How does a binder grip a surface where oily side chains sit among polar ones? On this bacterial HTH cro/C1-type domain-containing protein, the site mixes methionine and leucine with asparagine, glutamine and glutamate across helices and loops. A nanobody has to cover the nonpolar parts without stranding polar groups away from water or a hydrogen-bond partner.

Target sequence: MSKLDAYVAERSKKNPEFAQIVEQENINLEVAVKVRDLRANMGLSQREFANLIGKPQSTIARIENGSMNASTKILSEIAQATNQRLTIQFSPAF

Starting nanobody: EVQLVESGGGLVQPGRSLTLSCAASGFTVRWNFLGWYRQAPGKQRELVAAITLVIIYYADSVKGRFTISRDNAKNSIYLQMNSLRPEDTALYYCAIVLPVTVGGGTTVPKMYWGQGTQVTVSS

A model of the two together, with the target as the first chain:
């Protein structure tokens, strides 16, 4: 557990709005890494990947840099276009 | 063992047609992402066409001229190339994305490539 993680946890107890923002940013970053890795493993540029999915290249770029809350709809479209299964797990917070 | 063998390339005049074939072994083509990529001299490899169970994709530069198809019985995919242009000159590769298991039982996508077949379009 990093010092940053402890700070975030302590501040989140006192401000629920802060906790929601941090959690959403962490989710956006995790999605960004997964989408970028999938695209890179397929040997595709962002533009080629976007065209394959049927989305603007700027949408793919925003997902991959973590600045967008990608909907489950767009994640499903990415999975279908790339022949991947989208799975979601909830794990204990401990 | 996963293998992809391309065939059907050649030298043709502009406006003519070619059919590329990709024979697959070690896996089935029915359930997987398969694509045709090309690499022209001095350029980066680019996706030309792809087929999955649910989608067919074409790059803008070939849309309306190229057709990808799948024959599950022959475990093969094809690229019908009509109205060929000099800018279609390239080494054409068939590729597949397959799941592979890594440590801890996790699966990740991995791409496998054929050796390529040369298409040359010259006047």
């Amino acid at each position: 557990m990093s010092k940053l993680d402890a700070y975030v946890a302590e501040r989140s107890k006192k401000n629920p709005e802060f906790a929601q923002i941090v959690e959403q940013e962490n989710i956006n970053l995790e999605v960004a890494v997964k989408v970028r890795d999938l695209r890179a493993n397929m040997g595709l540029s962002q533009r080629e990947f976007a065209n394959l999915i049927g989305k603007p290249q700027s949408t793919i770029a925003r997902i991959e840099n973590g600045s967008m809350n990608a909907s489950t709809k767009i994640l499903s479209e990415i999975a279908q276009a790339t022949n991947q299964r989208l799975t979601i797990q909830f794990s204990p917070a401990f | 063992e996963v293998q992809l063998v391309e065939s059907g390339g050649g030298l043709v005049q502009p406006g003519r047609s070619l059919t590329l074939s990709c024979a697959a072994s070690g896996f089935t083509v029915r359930w997987n992402f398969l694509g045709w990529y090309r690499q022209a001299p001095g350029k980066q490899r680019e996706l030309v066409a792809a087929i999955t169970l649910v989608i067919i994709y074409y790059a803008d530069s070939v849309k309306g001229r190229f057709t990808i198809s799948r024959d599950n019985a022959k475990n093969s995919i094809y690229l019908q190339m009509n109205s060929l242009r000099p800018e279609d000159t390239a080494l054409y590769y068939c590729a597949i994305v397959l799941p592979v298991t890594v440590g801890g039982g996790t699966t990740v996508p991995k791409m496998y490539w054929g050796q390529g077949t040369q298409v040359t379009v010259s006047s």

Every structure and outcome here reflects a computational model's view of the interface, and none is a laboratory measurement. Residues are numbered sequentially along each chain, without an antibody numbering scheme. Each variant is compared with the parent sequence, the best design up to that point.

## Variant 1

What follows from W31N in the binder's CDR1?

Prediction: The modelled interface improves, and this variant becomes the parent sequence. Position 31 keeps its backbone hydrogen bond to target N83, while binder P109 gains contact with target Q84. The large indole ring appears dispensable, though the contacts leave the cause of the gain uncertain.

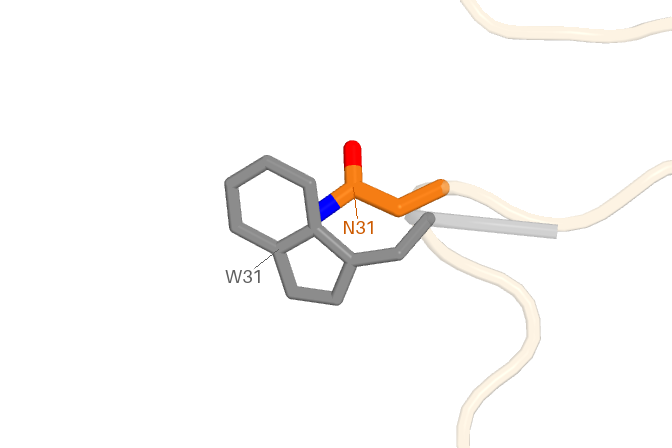
W31N, with the old side chain gray and the new one orange; target residues, blue in other close-ups, are too distant to appear. Dashes in these pictures mark polar contacts in a single prediction; some don't hold up in repeat predictions, and the text doesn't count them.

## Variant 2

How does F33L, an aromatic-to-aliphatic swap in CDR1, fare?

Prediction: The modelled interface deteriorates sharply. F33 lies against target M42 and L52, whereas the leucine variant cannot be placed reliably. A broad ring probably covers this nonpolar patch in a way leucine cannot, and F33 stays.

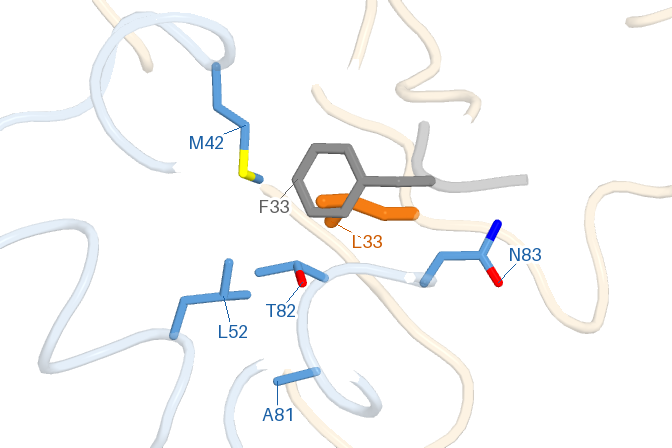
F33L beside target M42, L52, A81, T82 and N83.

## Variant 3

What happens when L34V in CDR1 joins V97L and P109N in CDR3?

Prediction: Together they improve the modelled interface, and all are carried forward. Position 34 has no consistent target contact before or after. L97 meets target M42 as valine does, but offers more nonpolar surface. N109 trades proline's packing on target Q84 for a hydrogen bond and adds a backbone hydrogen bond to target N41. No single mutation can take the credit.

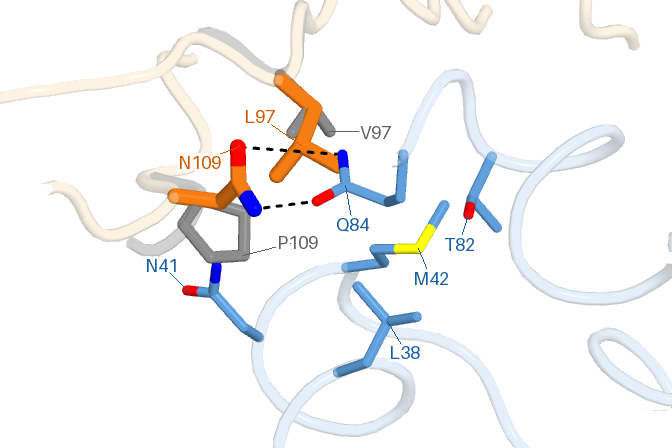
P109N and V97L with target L38, N41, M42, T82 and Q84.

## Variant 4

What does removing a CDR3 side chain through M111G do?

Prediction: The modelled interface deteriorates, so M111 is retained. Methionine rests on target M42, while glycine only grazes target N41. Binder L97 and W113 pick up contacts with target N41 and G43, respectively, but binder N31 loses its bond to target N83. The new packing apparently fails to make up for these losses.

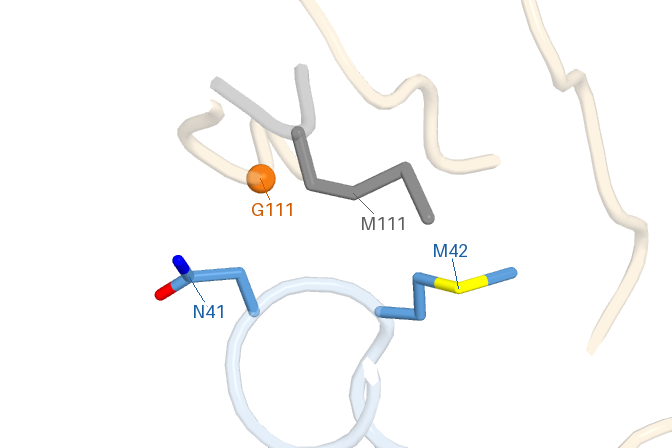
M111G near target N41 and M42.

## Variant 5

Does the shift in branching from I55L matter in CDR2?

Prediction: The modelled interface is essentially unchanged, and the parent sequence stands. Isoleucine touches target L52 and A81, and leucine only A81, suggesting that this position's packing on L52 contributes little.

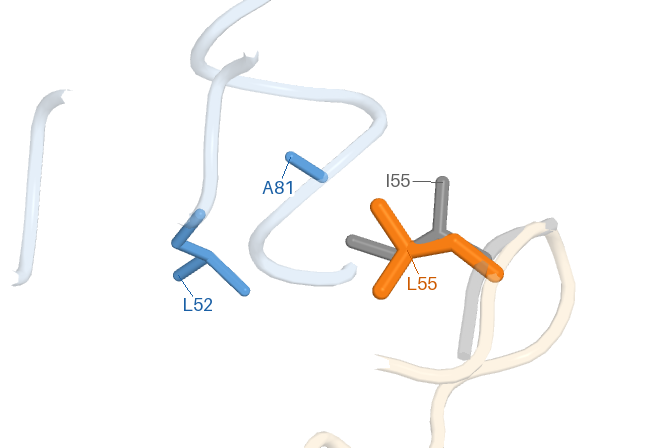
I55L alongside target L52 and A81.

## Variant 6

What comes of T52L in CDR2?

Prediction: A large deterioration of the modelled interface rules it out. Threonine sits against target N83; with leucine, no dependable arrangement of the complex emerges. The larger side chain may not fit the available space.

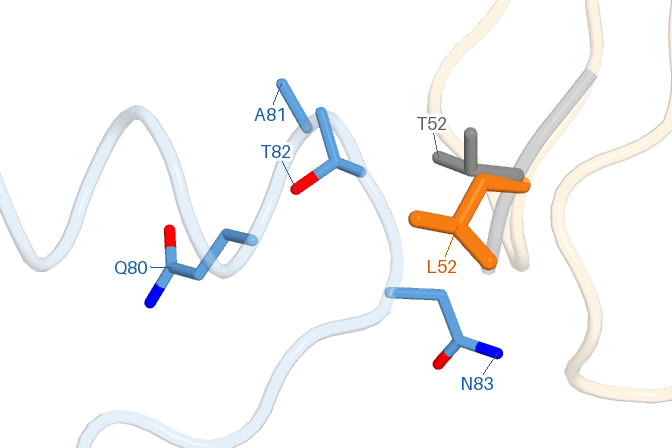
T52L among target Q80, A81, T82 and N83.

## Variant 7

How do L53H and I55M in CDR2 combine with N109L in CDR3?

Prediction: The modelled interface deteriorates, and none is kept. H53 preserves the backbone hydrogen bond to target N83 and adds side-chain bonding and packing there. M55 holds target A81 but loses L52. L109 keeps the backbone bond to target N41, yet can only pack against Q84, having no polar side-chain group. Any of these changes could be responsible.

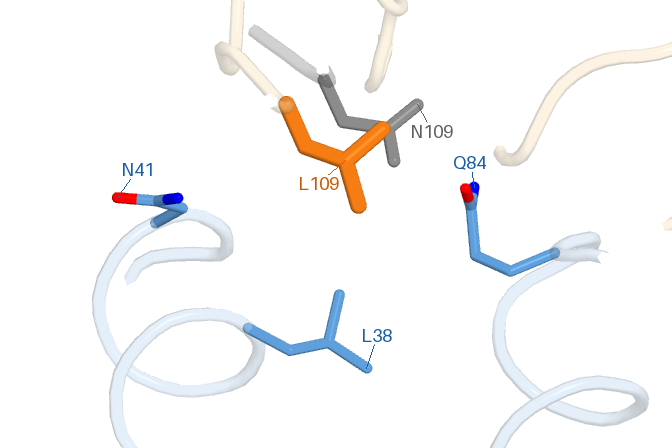
N109L with target L38, N41 and Q84.

## Variant 8

What is the effect of adding a ring to CDR1 with N32Y?

Prediction: The modelled interface holds steady, and N32 remains. Both residues merely brush target N83, so the ring seems to find little to engage.

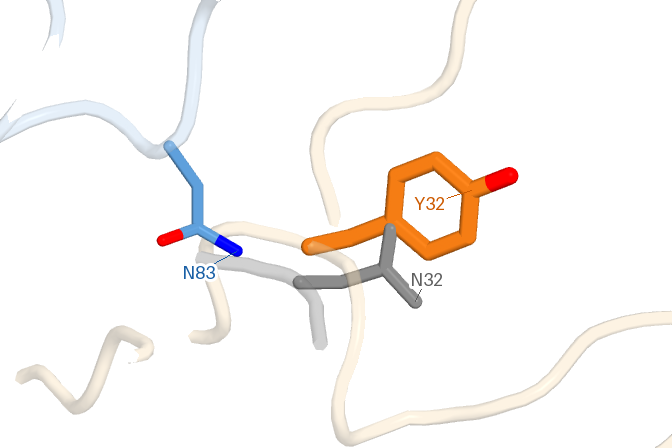
N32Y near target N83.

## Variant 9

How does I55K, which brings a positive charge to CDR2, turn out?

Prediction: The modelled interface improves, and K55 enters the parent sequence. Isoleucine's packing on target L52 and A81 gives way to glancing contact with N51 and L52. Binder F33 gains target N83, binder T52 shifts from N83 to A81, and binder N31 loses its bond to N83. Lysine may suit a partly exposed edge and let its neighbors resettle, but its own contacts do not explain the gain.

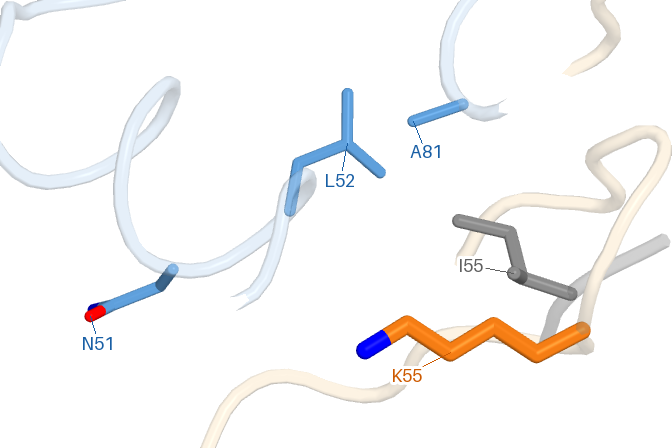
I55K beside target N51, L52 and A81.

## Variant 10

What happens when N109P returns proline to CDR3?

Prediction: Proline improves the modelled interface and is carried forward. The hydrogen bond to target Q84 goes, but the ring nestles against target L38 and Q84, and the backbone bond to N41 survives. Binder N31 also regains its bond to target N83. Packing and loop stiffness plausibly outweigh the lost polar contact, hinting that variant 3 owes its gain to L34V, V97L or both.

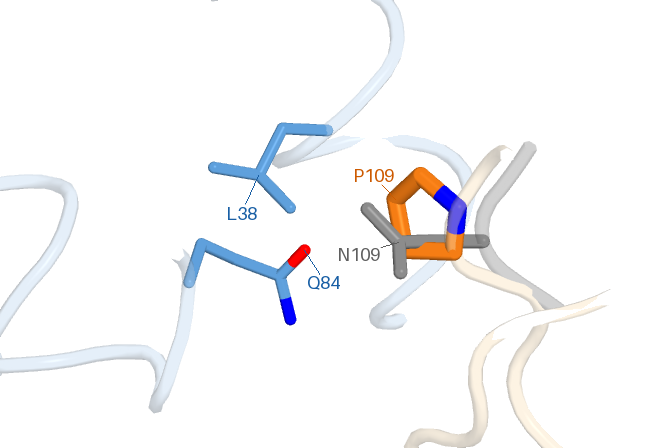
N109P with target L38 and Q84.

## Variant 11

What results from N32R, T52S and P109G, one mutation in each CDR?

Prediction: With this trio the modelled interface deteriorates, leaving the parent sequence in place. R32 still only skims target N83, and S52 still meets A81. G109 retains the backbone bond to target N41 but gives up packing on L38 and Q84. That loss is a plausible cause, though it is not tested alone.

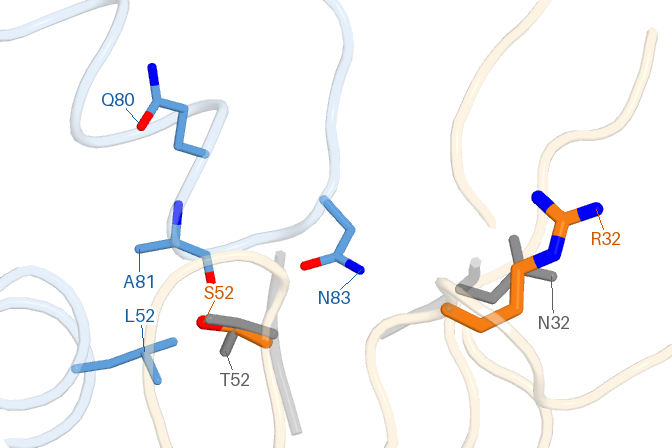
T52S and N32R with target L52, Q80, A81 and N83.

## Variant 12

How does a small polar residue fare in CDR3, through M111S?

Prediction: The modelled interface deteriorates, and methionine stays. Serine leaves target M42 and instead contacts N41, hydrogen bonding to its backbone and side chain. A close approach of like charges, binder E46 and target E48, also disappears. As with glycine, losing nonpolar cover over M42 seems to cost more than the new contacts return.

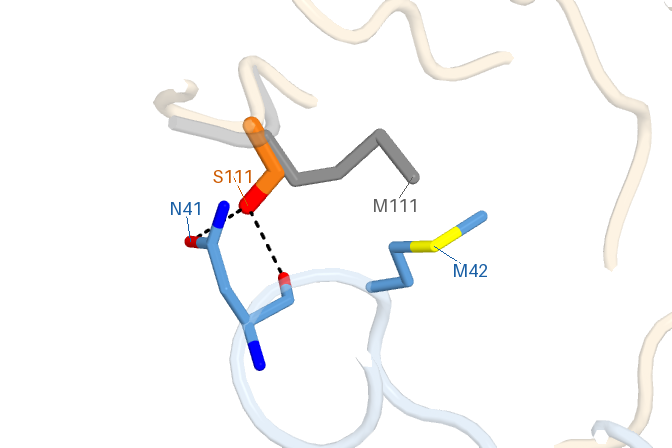
M111S near target N41 and M42.

## Variant 13

What does the aromatic substitution T52Y do in CDR2?

Prediction: The modelled interface deteriorates severely, so threonine is kept. Its packing on target A81 dwindles to tyrosine's faint contact with Q80 and A81. Binder F33 loses target N83, and binder L53 loses both its packing on Q80 and its backbone bond to N83. Taken with T52L, this suggests that bulk here pushes neighboring residues off the target.

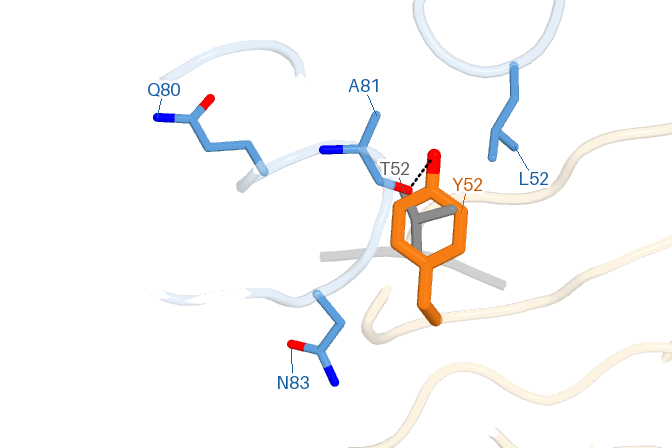
T52Y among target L52, Q80, A81 and N83.

## Variant 14

What follows when F33H in CDR1 accompanies I51N and V54T in CDR2?

Prediction: The modelled interface deteriorates greatly, and all are dropped. In the parent sequence, F33 contacts target M42, L52, T82 and N83, I51 grazes N83, and V54 leans on Q80. The more polar variant has no credible placement. Losing phenylalanine may contribute, as F33L suggests, but the effects cannot be separated.

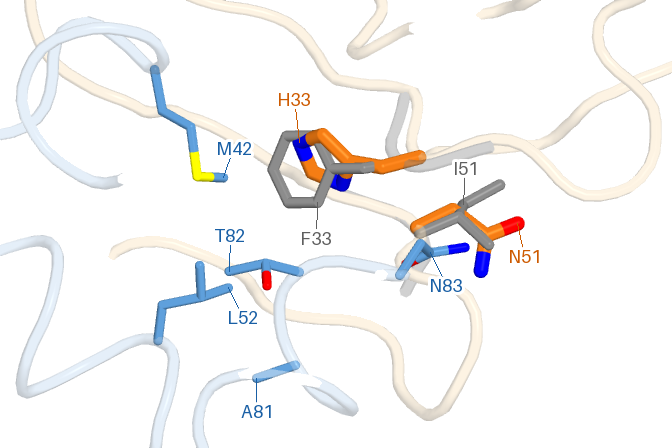
F33H and I51N laid onto the parent sequence's pose, with target M42, L52, A81, T82 and N83.

## Variant 15

What difference does an amide make in CDR2, with L53N?

Prediction: Little changes in the modelled interface, and L53 is retained. Asparagine keeps the backbone bond and packing at target N83 and adds a side-chain hydrogen bond, but loses Q80. Binder V54 gains target A81. Gains and losses appear to cancel.

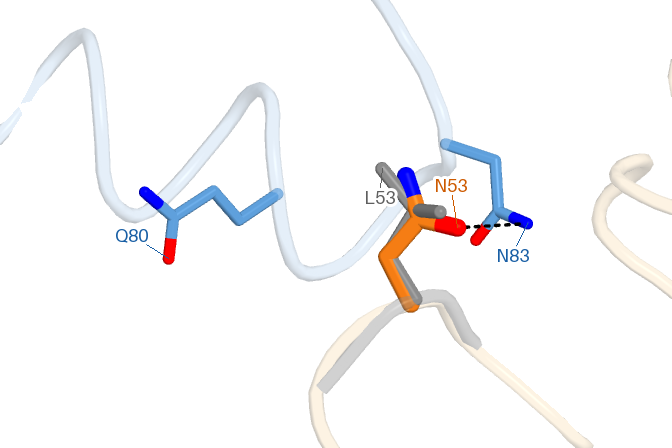
L53N beside target Q80 and N83.

## Variant 16

How does CDR1 respond to the negative charge of N31D?

Prediction: The modelled interface stays about level, so N31 remains. Aspartate makes the same backbone hydrogen bond to target N83, consistent with a contact that depends little on the side chain.

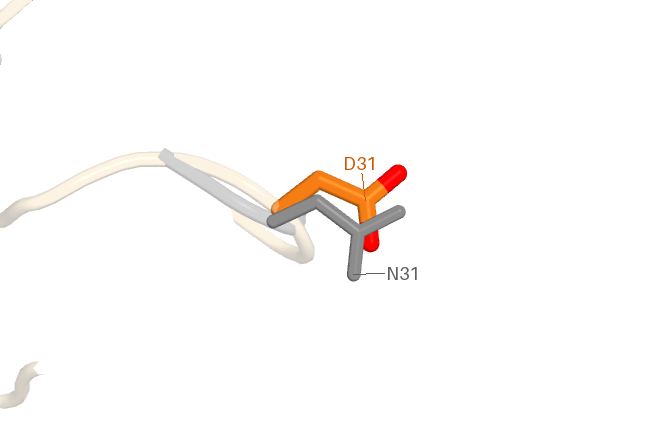
N31D, with no target residue near enough to draw.

## What this target asks of a binder

The best design overall is variant 10, which carries W31N, L34V, I55K and V97L. Its modelled interface is greatly improved over the start and is predicted with moderate confidence.

Final sequence: EVQLVESGGGLVQPGRSLTLSCAASGFTVRNNFVGWYRQAPGKQRELVAAITLVKIYYADSVKGRFTISRDNAKNSIYLQMNSLRPEDTALYYCAILLPVTVGGGTTVPKMYWGQGTQVTVSS

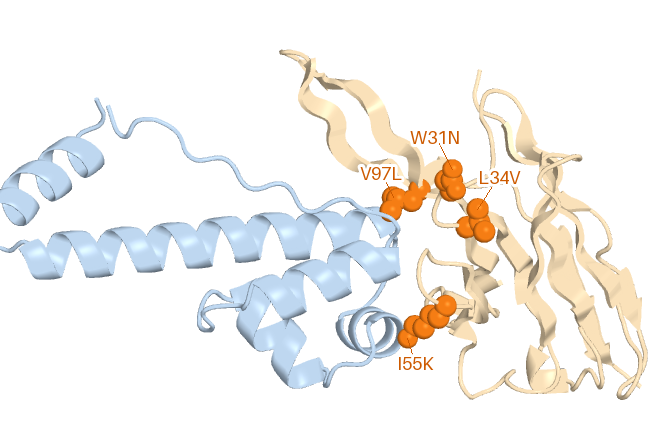
The final complex, with the target pale blue, the binder pale orange and side chains that differ from the start as orange spheres.

The predictions favor nonpolar cover around target M42, supplied by the binder's aromatic F33, aliphatic L97 and long, flexible M111. Proline is preferred at binder position 109, against target L38 and Q84. Binder Y37 and L47 pack against target L44, and binder Y57 against target N51 and L52, though no variant tests them.

In CDR2, the models favor a small threonine at 52 and lysine at 55, which in the final complex hydrogen bonds to the backbone of target L52. Binder positions 31 and 53 reach target N83 through backbone hydrogen bonds and allow some variety: asparagine or aspartate ahead of tryptophan at 31, and leucine or asparagine at 53.

The predictions argue against enlarging position 52, replacing F33 or shortening M111. Added hydrogen bonds are not expected to compensate for lost packing on target M42.